Target: valyl-tRNA synthetase from Achromobacter, possibly a single domain of it.

Target sequence: MYLRLISTAVALAATSAVFGASVSAEDRKACSVTSSLGKTVMQARQAGMPMSELMDVFSKPGRADDGEFGRSLVDWAFEDPRYSTEEAKERAIRDFENEVYRACYQRAKERASQK

Starting nanobody, numbered sequentially along the chain: QVQLQESGGGLVQPGGSLRLSCAASGRTKGRLLGSWFRQAPGKEREFVAVAVEVLGMTFYADSVQGRFTVSRDDAKNTVYLQMNSLKPEDTAVYYCAIMGDEGLGFFYAYWGQGTQVTVSS

This is the structural model for those sequences.
Amino acid sequence: MYLRLISTAVALAATSAVFGASVSAEDRKACSVTSSLGKTVMQARQAGMPMSELMDVFSKPGRADDGEFGRSLVDWAFEDPRYSTEEAKERAIRDFENEVYRACYQRAKERASQK
Amino acid sequence: QVQLQESGGGLVQPGGSLRLSCAASGRTKGRLLGSWFRQAPGKEREFVAVAVEVLGMTFYADSVQGRFTVSRDDAKNTVYLQMNSLKPEDTAVYYCAIMGDEGLGFFYAYWGQGTQVTVSS
């Protein structure tokens, strides 16, 4: 009777350890949404929106919890110059979206490993 | 500390419409970054729609694009999903979820219990 319980527990523990490190589909989607926000912020930067105006978008009342990362995206986006050609603007926008996704994905990996 | 309750599900014929609501209760300090997901029996939960109102953006799964509309009412702390031109393949339990800011991204922090939508003749 007791020997069956021990064998079952060992098998389940082994399989759980293998799958507990992978990033969930929901977290990958969350990073897609996050990076799309970053893309839009850089689009606004390259279109000439002043930094103060873009910061105000994330500083309106009722946004204290969800605004801090948004303001960090604005600060990050303004490390790039405003480019003069459409090709350079599109490159900056694409590269920023990828950088934001990569940063989010590193956090998603940390979230997966904490489970 | 935040609870989400979906409502508005039900049985509807193909081609019909339903409007789902997701009411948030408890303490929230920010606006909802509301998303809708769905799960059909025997399938993985899949993304449906999200409203990112800070820049007036909405995103939809390809399978619902043009048929579903996500919106929110900040005064009521509620997110909506208007579902039009419903098909049998839209049959699922629909969940709302809200994203929290985690410093390197927005991640889903709270999930509702779900509301059943059944599209059948």

All structures and binding effects here are inferred by computation, not observed in experiments.

## Variant 1: Phe106Ile

Phe106Ile is predicted to make a worse binder than the starting design. In the binder's CDR3, Phe106 lies against target Asp66 and Phe69 and makes a backbone hydrogen bond to target Thr34. With isoleucine, the complex cannot be modelled reliably. Branching next to the backbone may suit this position poorly, but there are no dependable contacts to confirm that.

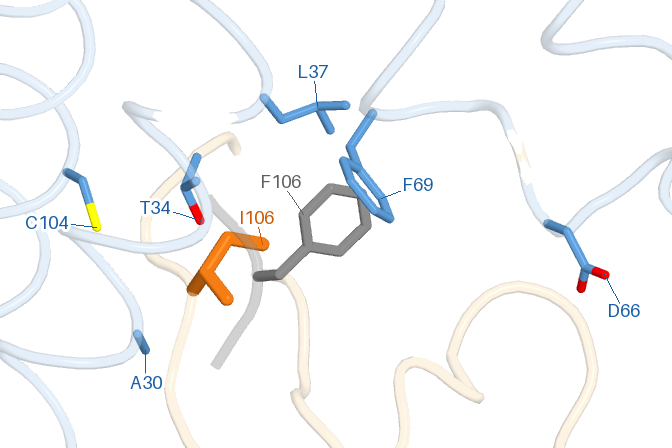
Phe106Ile near target Thr34, Asp66 and Phe69, with the old side chain gray, the new one orange and target residues blue. Each close-up shows one of several predicted models, with close polar atoms joined by dashes; a bond that most other predictions lack is treated as absent in the text.

## Variant 2: Glu53Leu

For Glu53Leu, the predicted outcome is essentially no change in affinity. This CDR2 position only grazes target Arg63, whether acidic or hydrophobic, so it probably contributes little. Binder Arg31 gains a backbone hydrogen bond to target Asp66, without evident benefit. The starting design remains the running best.

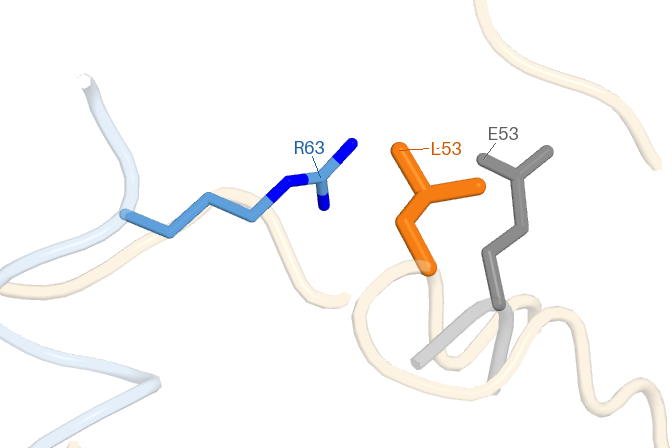
Glu53Leu beside target Arg63.

## Variant 3: Tyr108Phe

The Tyr108Phe form is expected to grip the target more tightly. Both rings at this CDR3 position rest on the target's helical Glu26 and Ala30. The tyrosine hydroxyl has no apparent hydrogen-bond partner on the target, so removing it may reduce the cost of shedding water. Binder Arg31 again bonds to target Asp66, though that brought no gain in variant 2. Tyr108Phe is carried forward in the new running best.

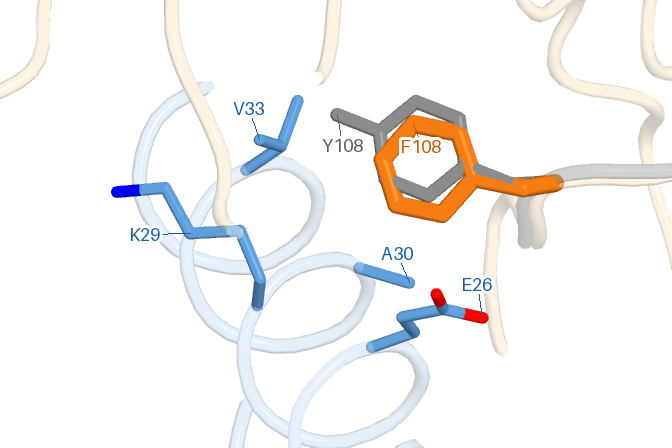
Tyr108Phe with target Glu26, Lys29, Ala30 and Val33.

## Variant 4: Glu53Trp/Gly103Ala/Phe106Gly

Glu53Trp/Gly103Ala/Phe106Gly is modelled as a far worse binder. In the running best, binder Glu53 forms a salt bridge with target Arg63, binder Gly103 brushes target Phe69, and binder Phe106 contacts target Leu37 and Phe69. The variant yields no trustworthy binding arrangement. Removing the whole side chain at 106 could leave a hydrophobic gap, but the three edits cannot be separated.

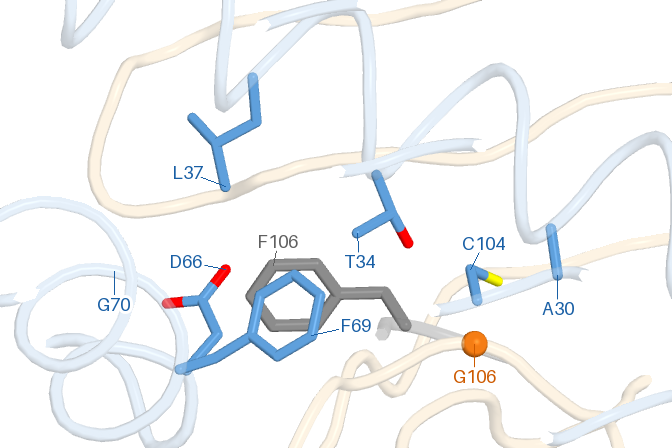
Phe106Gly among target Thr34, Leu37, Asp66 and Phe69.

## Variant 5: Phe59Trp

The prediction for Phe59Trp is about the same affinity as the running best. Either ring at this CDR2 position leans on target Ser36. The larger indole finds no additional partner, suggesting spare room but little to gain from filling it. The edit is not kept.

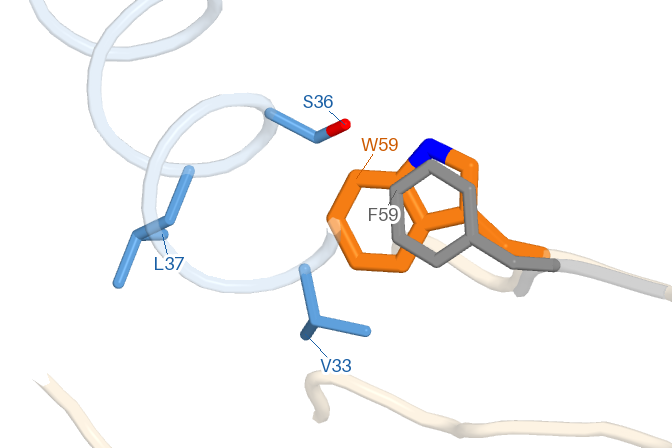
Phe59Trp next to target Val33, Ser36 and Leu37.

## Variant 6: Arg31Ile

With Arg31Ile, the binder is predicted to hold the target less tightly. Arg31, in CDR1, makes a backbone hydrogen bond to target Asp66 but sits near the like charge of target Arg63. Isoleucine removes that repulsion, yet loses the bond and only skims Asp66. A short, branched hydrophobe may be a poor match for this charged patch.

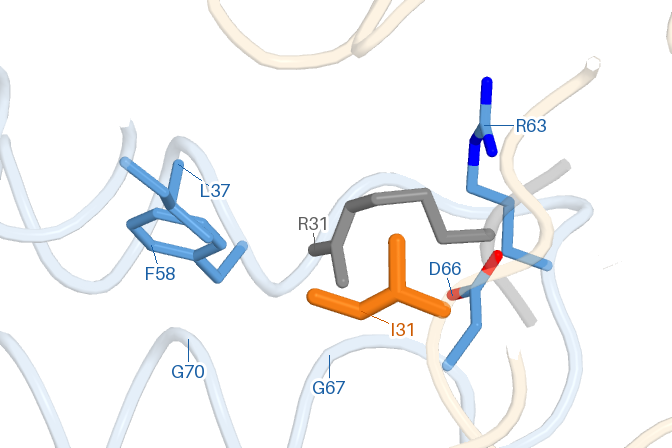
Arg31Ile near target Phe58, Arg63 and Asp66.

## Variant 7: Val54Leu

Val54Leu is probably a neutral change in modelled binding. In CDR2, Val54 touches target Phe58, while the longer leucine also reaches target Leu37 and Val57. Binder Arg31 additionally settles against target Arg63. Leucine suits the hydrophobic patch chemically, but its extra contacts bring no clear advantage, and valine stays.

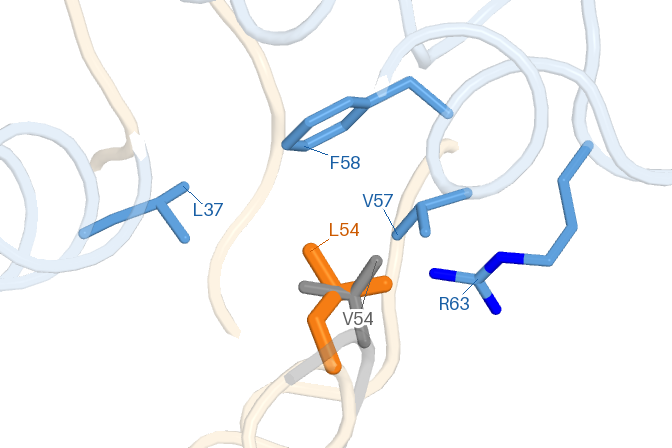
Val54Leu with target Leu37, Val57 and Phe58.

## Variant 8: Leu104Ile

For Leu104Ile, the computed outcome is a loss of affinity. Leu104, in CDR3, lies on target Ala103 and Arg107. Isoleucine keeps both contacts and adds target Phe69, so the contacts do not explain the loss. Moving the branch closer to the backbone may strain the loop.

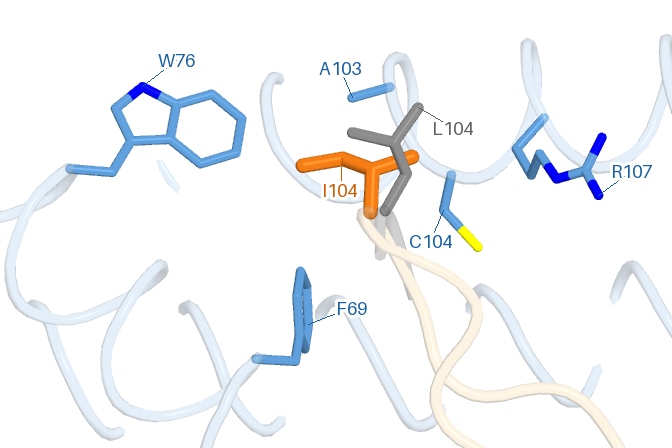
Leu104Ile beside target Phe69, Ala103 and Arg107.

## Variant 9: Phe106Leu

The Phe106Leu form is predicted to grip the target far more tightly. Leucine keeps the backbone hydrogen bond to target Thr34 and the contact with target Phe69, while giving up target Leu37. Elsewhere, binder Leu55 reaches target Phe58, binder Phe108 reaches target Lys29, and binder Arg31 loses its bond to target Asp66.

A smaller, flexible hydrophobe may let the whole binder seat better. Isoleucine is the same size and fared worse in variant 1, so shape appears to matter too. Phe106Leu joins Tyr108Phe in the running best.

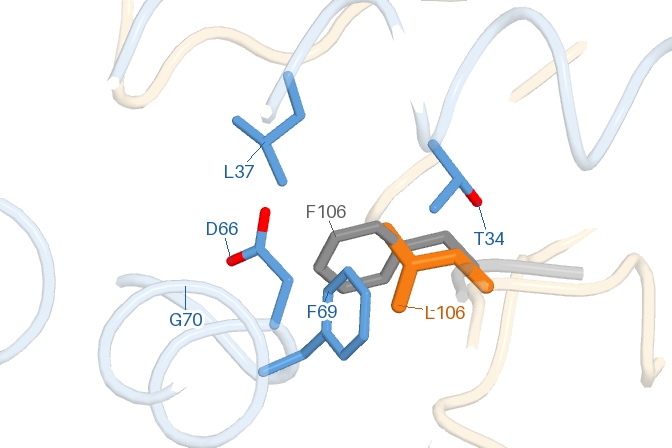
Phe106Leu among target Thr34, Leu37 and Phe69.

## Variant 10: Leu32Tyr/Leu33Gly/Ala109Asp

Leu32Tyr/Leu33Gly/Ala109Asp is modelled as a better binder. None of the three original residues holds steady contact with the target. In CDR1, Tyr32 now hydrogen-bonds to the backbone of target Asp66, Phe69 and Gly70 and lies against Asp66 and Phe69, using both its polar and aromatic character. Binder Gly33 stays out of contact.

In CDR3, Asp109 forms a salt bridge with target Arg111, and binder Leu55 also gains contact with target Val57. Tyr32 and Asp109 are both plausible contributors, but neither is tested alone. All three edits enter the running best.

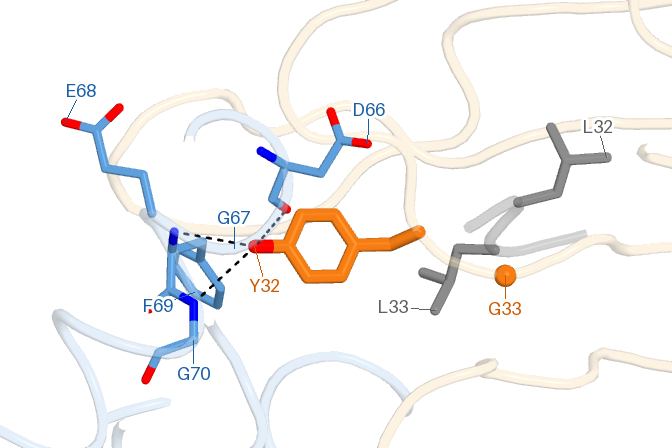
Leu32Tyr and Leu33Gly near target Asp66 through Gly70, with the old binder laid onto the new pose.

## Variant 11: Val54Thr/Asp101Glu/Leu106Phe

The predicted outcome of Val54Thr/Asp101Glu/Leu106Phe is a large loss of affinity. Binder Thr54 keeps valine's contacts with target Val57 and Phe58 and adds hydrogen bonds to target Asp65. In CDR3, Asp101 sits near the like charge of target Glu68, whereas Glu101 bonds to the backbone of target Glu68 and Phe69. Binder Phe106 regains target Leu37, and binder Leu104 shifts from target Arg107 to Phe69.

The added hydrogen bonds do not rescue the design. Undoing Phe106Leu is a likely cause, given variant 9, although the other edits may contribute.

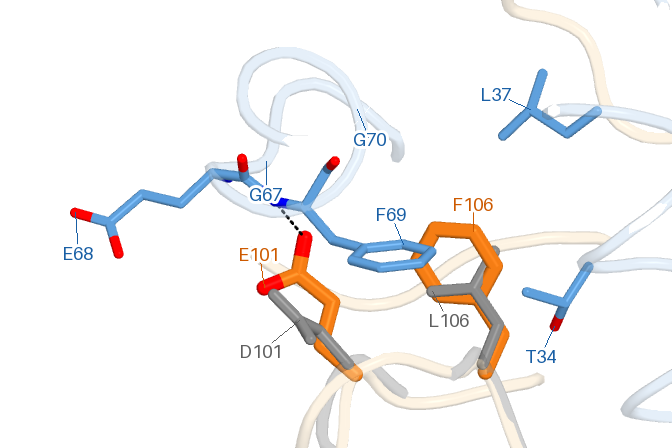
Leu106Phe and Asp101Glu with target Thr34, Leu37, Glu68 and Phe69.

## Variant 12: Gly30Val/Phe59Tyr/Gly103Ile

With Gly30Val/Phe59Tyr/Gly103Ile, the binder is expected to grip much less tightly. Binder Gly30 in CDR1 lightly touches target Asp65 and Asp66, and binder Gly103 grazes target Phe69. Neither replacement keeps steady contact. Binder Tyr59 gains a hydrogen bond to target Ser36 but loses the contact with Val33, and binder Glu102 no longer lies against target Arg111. The glycines may permit loop shapes that branched residues resist, though no single edit can be blamed.

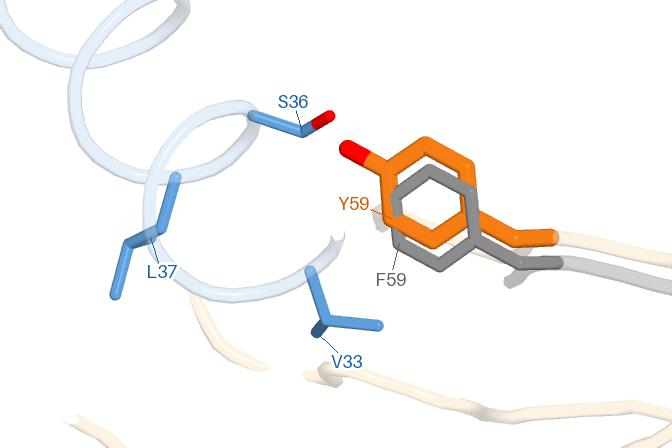
Phe59Tyr beside target Val33, Ser36 and Leu37.

## Variant 13: Tyr32Ala/Leu104Phe/Phe108Tyr

Tyr32Ala/Leu104Phe/Phe108Tyr is predicted to be a far worse binder. Binder Ala32 loses all of tyrosine's hydrogen bonds and packing, and merely brushes target Asp65. Binder Phe104 keeps target Ala103 but loses leucine's contact with target Arg107 and its backbone bond to target Cys104. Binder Tyr108 trades target Lys29 for Glu26 and reverses the edit favored in variant 3. Each change could hurt, and their shares are unknown.

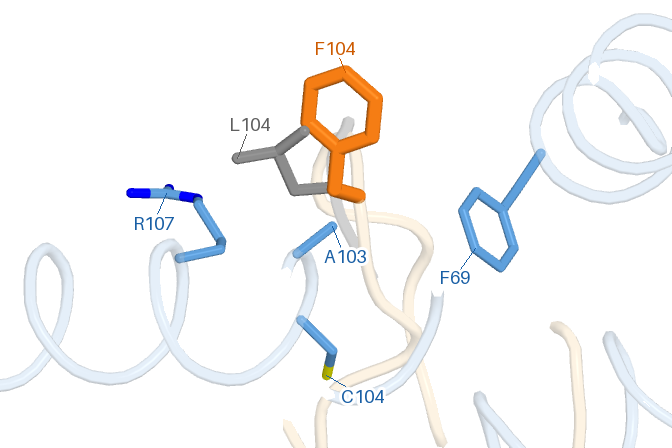
Leu104Phe near target Ala103, Cys104 and Arg107.

## Variant 14: Val54Phe

For Val54Phe, the computed affinity is about unchanged. The ring keeps valine's contacts with target Val57 and Phe58 and extends to target Leu37, Thr40, Val41 and Leu54. Binder Tyr32 gains contacts around target Gly67 and Glu68, while binder Leu55 loses target Val57. As with leucine in variant 7, the patch accepts a larger hydrophobe without rewarding it. Valine stays.

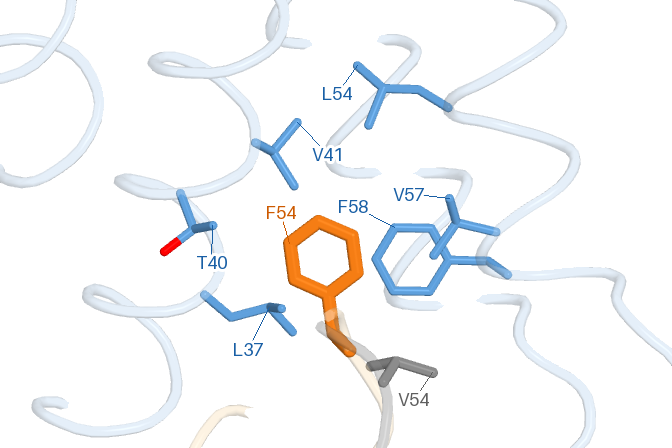
Val54Phe among target Leu37, Thr40, Val41, Leu54, Val57 and Phe58.

## Variant 15: Glu53Ser

The Glu53Ser form is modelled as gripping about as tightly as the running best. Binder Glu53 has only marginal contact with target Arg63, while serine hydrogen-bonds to target Asp65. Binder Tyr32 adds a bond to the backbone of target Glu68, but binder Asp101 comes near the like charge of target Asp66. Together with variant 2, this suggests a tolerant position. The edit is not kept.

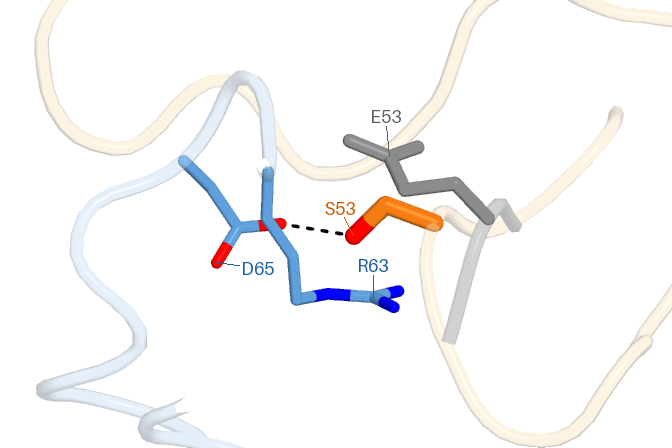
Glu53Ser with target Arg63 and Asp65.

## Variant 16: Gly103Phe

Gly103Phe gives a far worse binder in the prediction. Glycine grazes target Phe69, whereas the new ring finds no steady partner. Binder Tyr32 and Asp101 gain contacts around target Gly67 to Phe69, but binder Leu55 loses target Val57 and binder Glu102 stops lying against target Arg111. CDR3 may need glycine's backbone freedom here, which also fits the losses in variants 4 and 12.

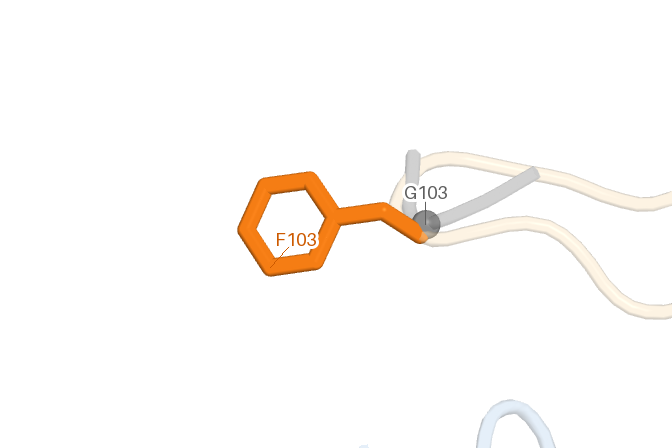
Gly103Phe, with no target residue close enough to be drawn.

## Variant 17: Gly105Phe

The predicted outcome for Gly105Phe is a loss of affinity. In CDR3, Gly105 lightly touches target Thr34, Phe69 and Cys104. Phenylalanine presses against target Thr34, Ala103, Cys104 and Arg107, and the surrounding contacts shift. Despite some gains elsewhere, binder Leu104 loses its packing against target Ala103, binder Glu102 against target Arg111, and binder Leu55 against target Val57. The ring probably makes room by displacing its neighbors.

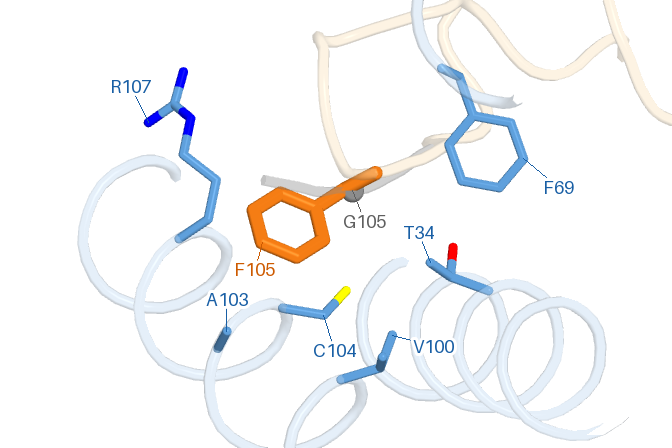
Gly105Phe among target Thr34, Ala103, Cys104 and Arg107.

## The overall best

The best design is variant 10, carrying Leu32Tyr/Leu33Gly/Phe106Leu/Tyr108Phe/Ala109Asp. It is predicted to bind far better than the start, with a confidently modelled interface.

Final sequence: QVQLQESGGGLVQPGGSLRLSCAASGRTKGRYGGSWFRQAPGKEREFVAVAVEVLGMTFYADSVQGRFTVSRDDAKNTVYLQMNSLKPEDTAVYYCAIMGDEGLGLFFDYWGQGTQVTVSS

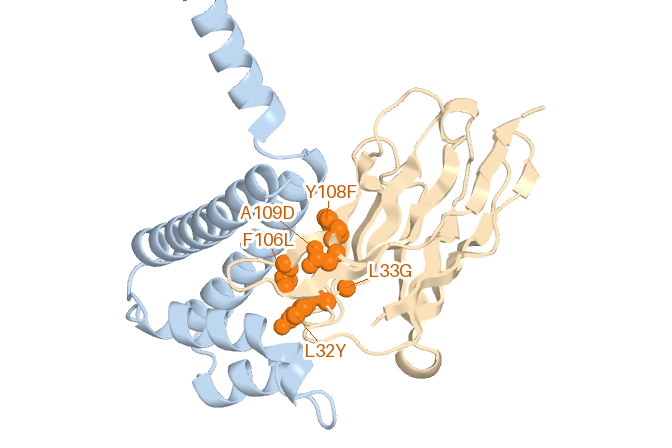
The whole final complex, with the target pale blue, the binder pale orange and side chains that differ from the start as orange spheres.

## What this target wants

The predictions favor a closely fitted CDR3 against the target's helices. Binder position 106 does best with leucine, touching target Phe69 and bonding through its backbone to Thr34. Position 108 prefers phenylalanine to tyrosine beside target Ala30, and position 104 does best with leucine on target Ala103 and Arg107. Binder Phe107, never edited, spans target Asp27, Ala30, Cys31, Cys104, Arg107, Ala108 and Arg111.

Around this core, the favored design pairs acidic binder residues with target arginines: Glu102 with Arg107 and Arg111, and Asp109 with Arg111. Binder Tyr32 supplies a ring and hydrogen bonds to the target backbone around Asp66 to Gly70, though it and Asp109 were only introduced in combination.

In CDR2, hydrophobic residues at 54, 55, 57 and 59 cover the target surface from Val33 to Thr40, along with Val57 and Phe58. Extra bulk at binder position 54 or 59 brings no predicted gain, and position 53 tolerates leucine or serine. The unedited framework adds Phe37, Arg45 and Trp111 at target Glu26, and Phe47 at target Lys29.

The predictions argue against isoleucine at binder positions 31, 104 and 106, and against bulky replacements for Gly103 or Gly105. They favor side chains that preserve the fit of their neighbors over those that simply touch more of the target.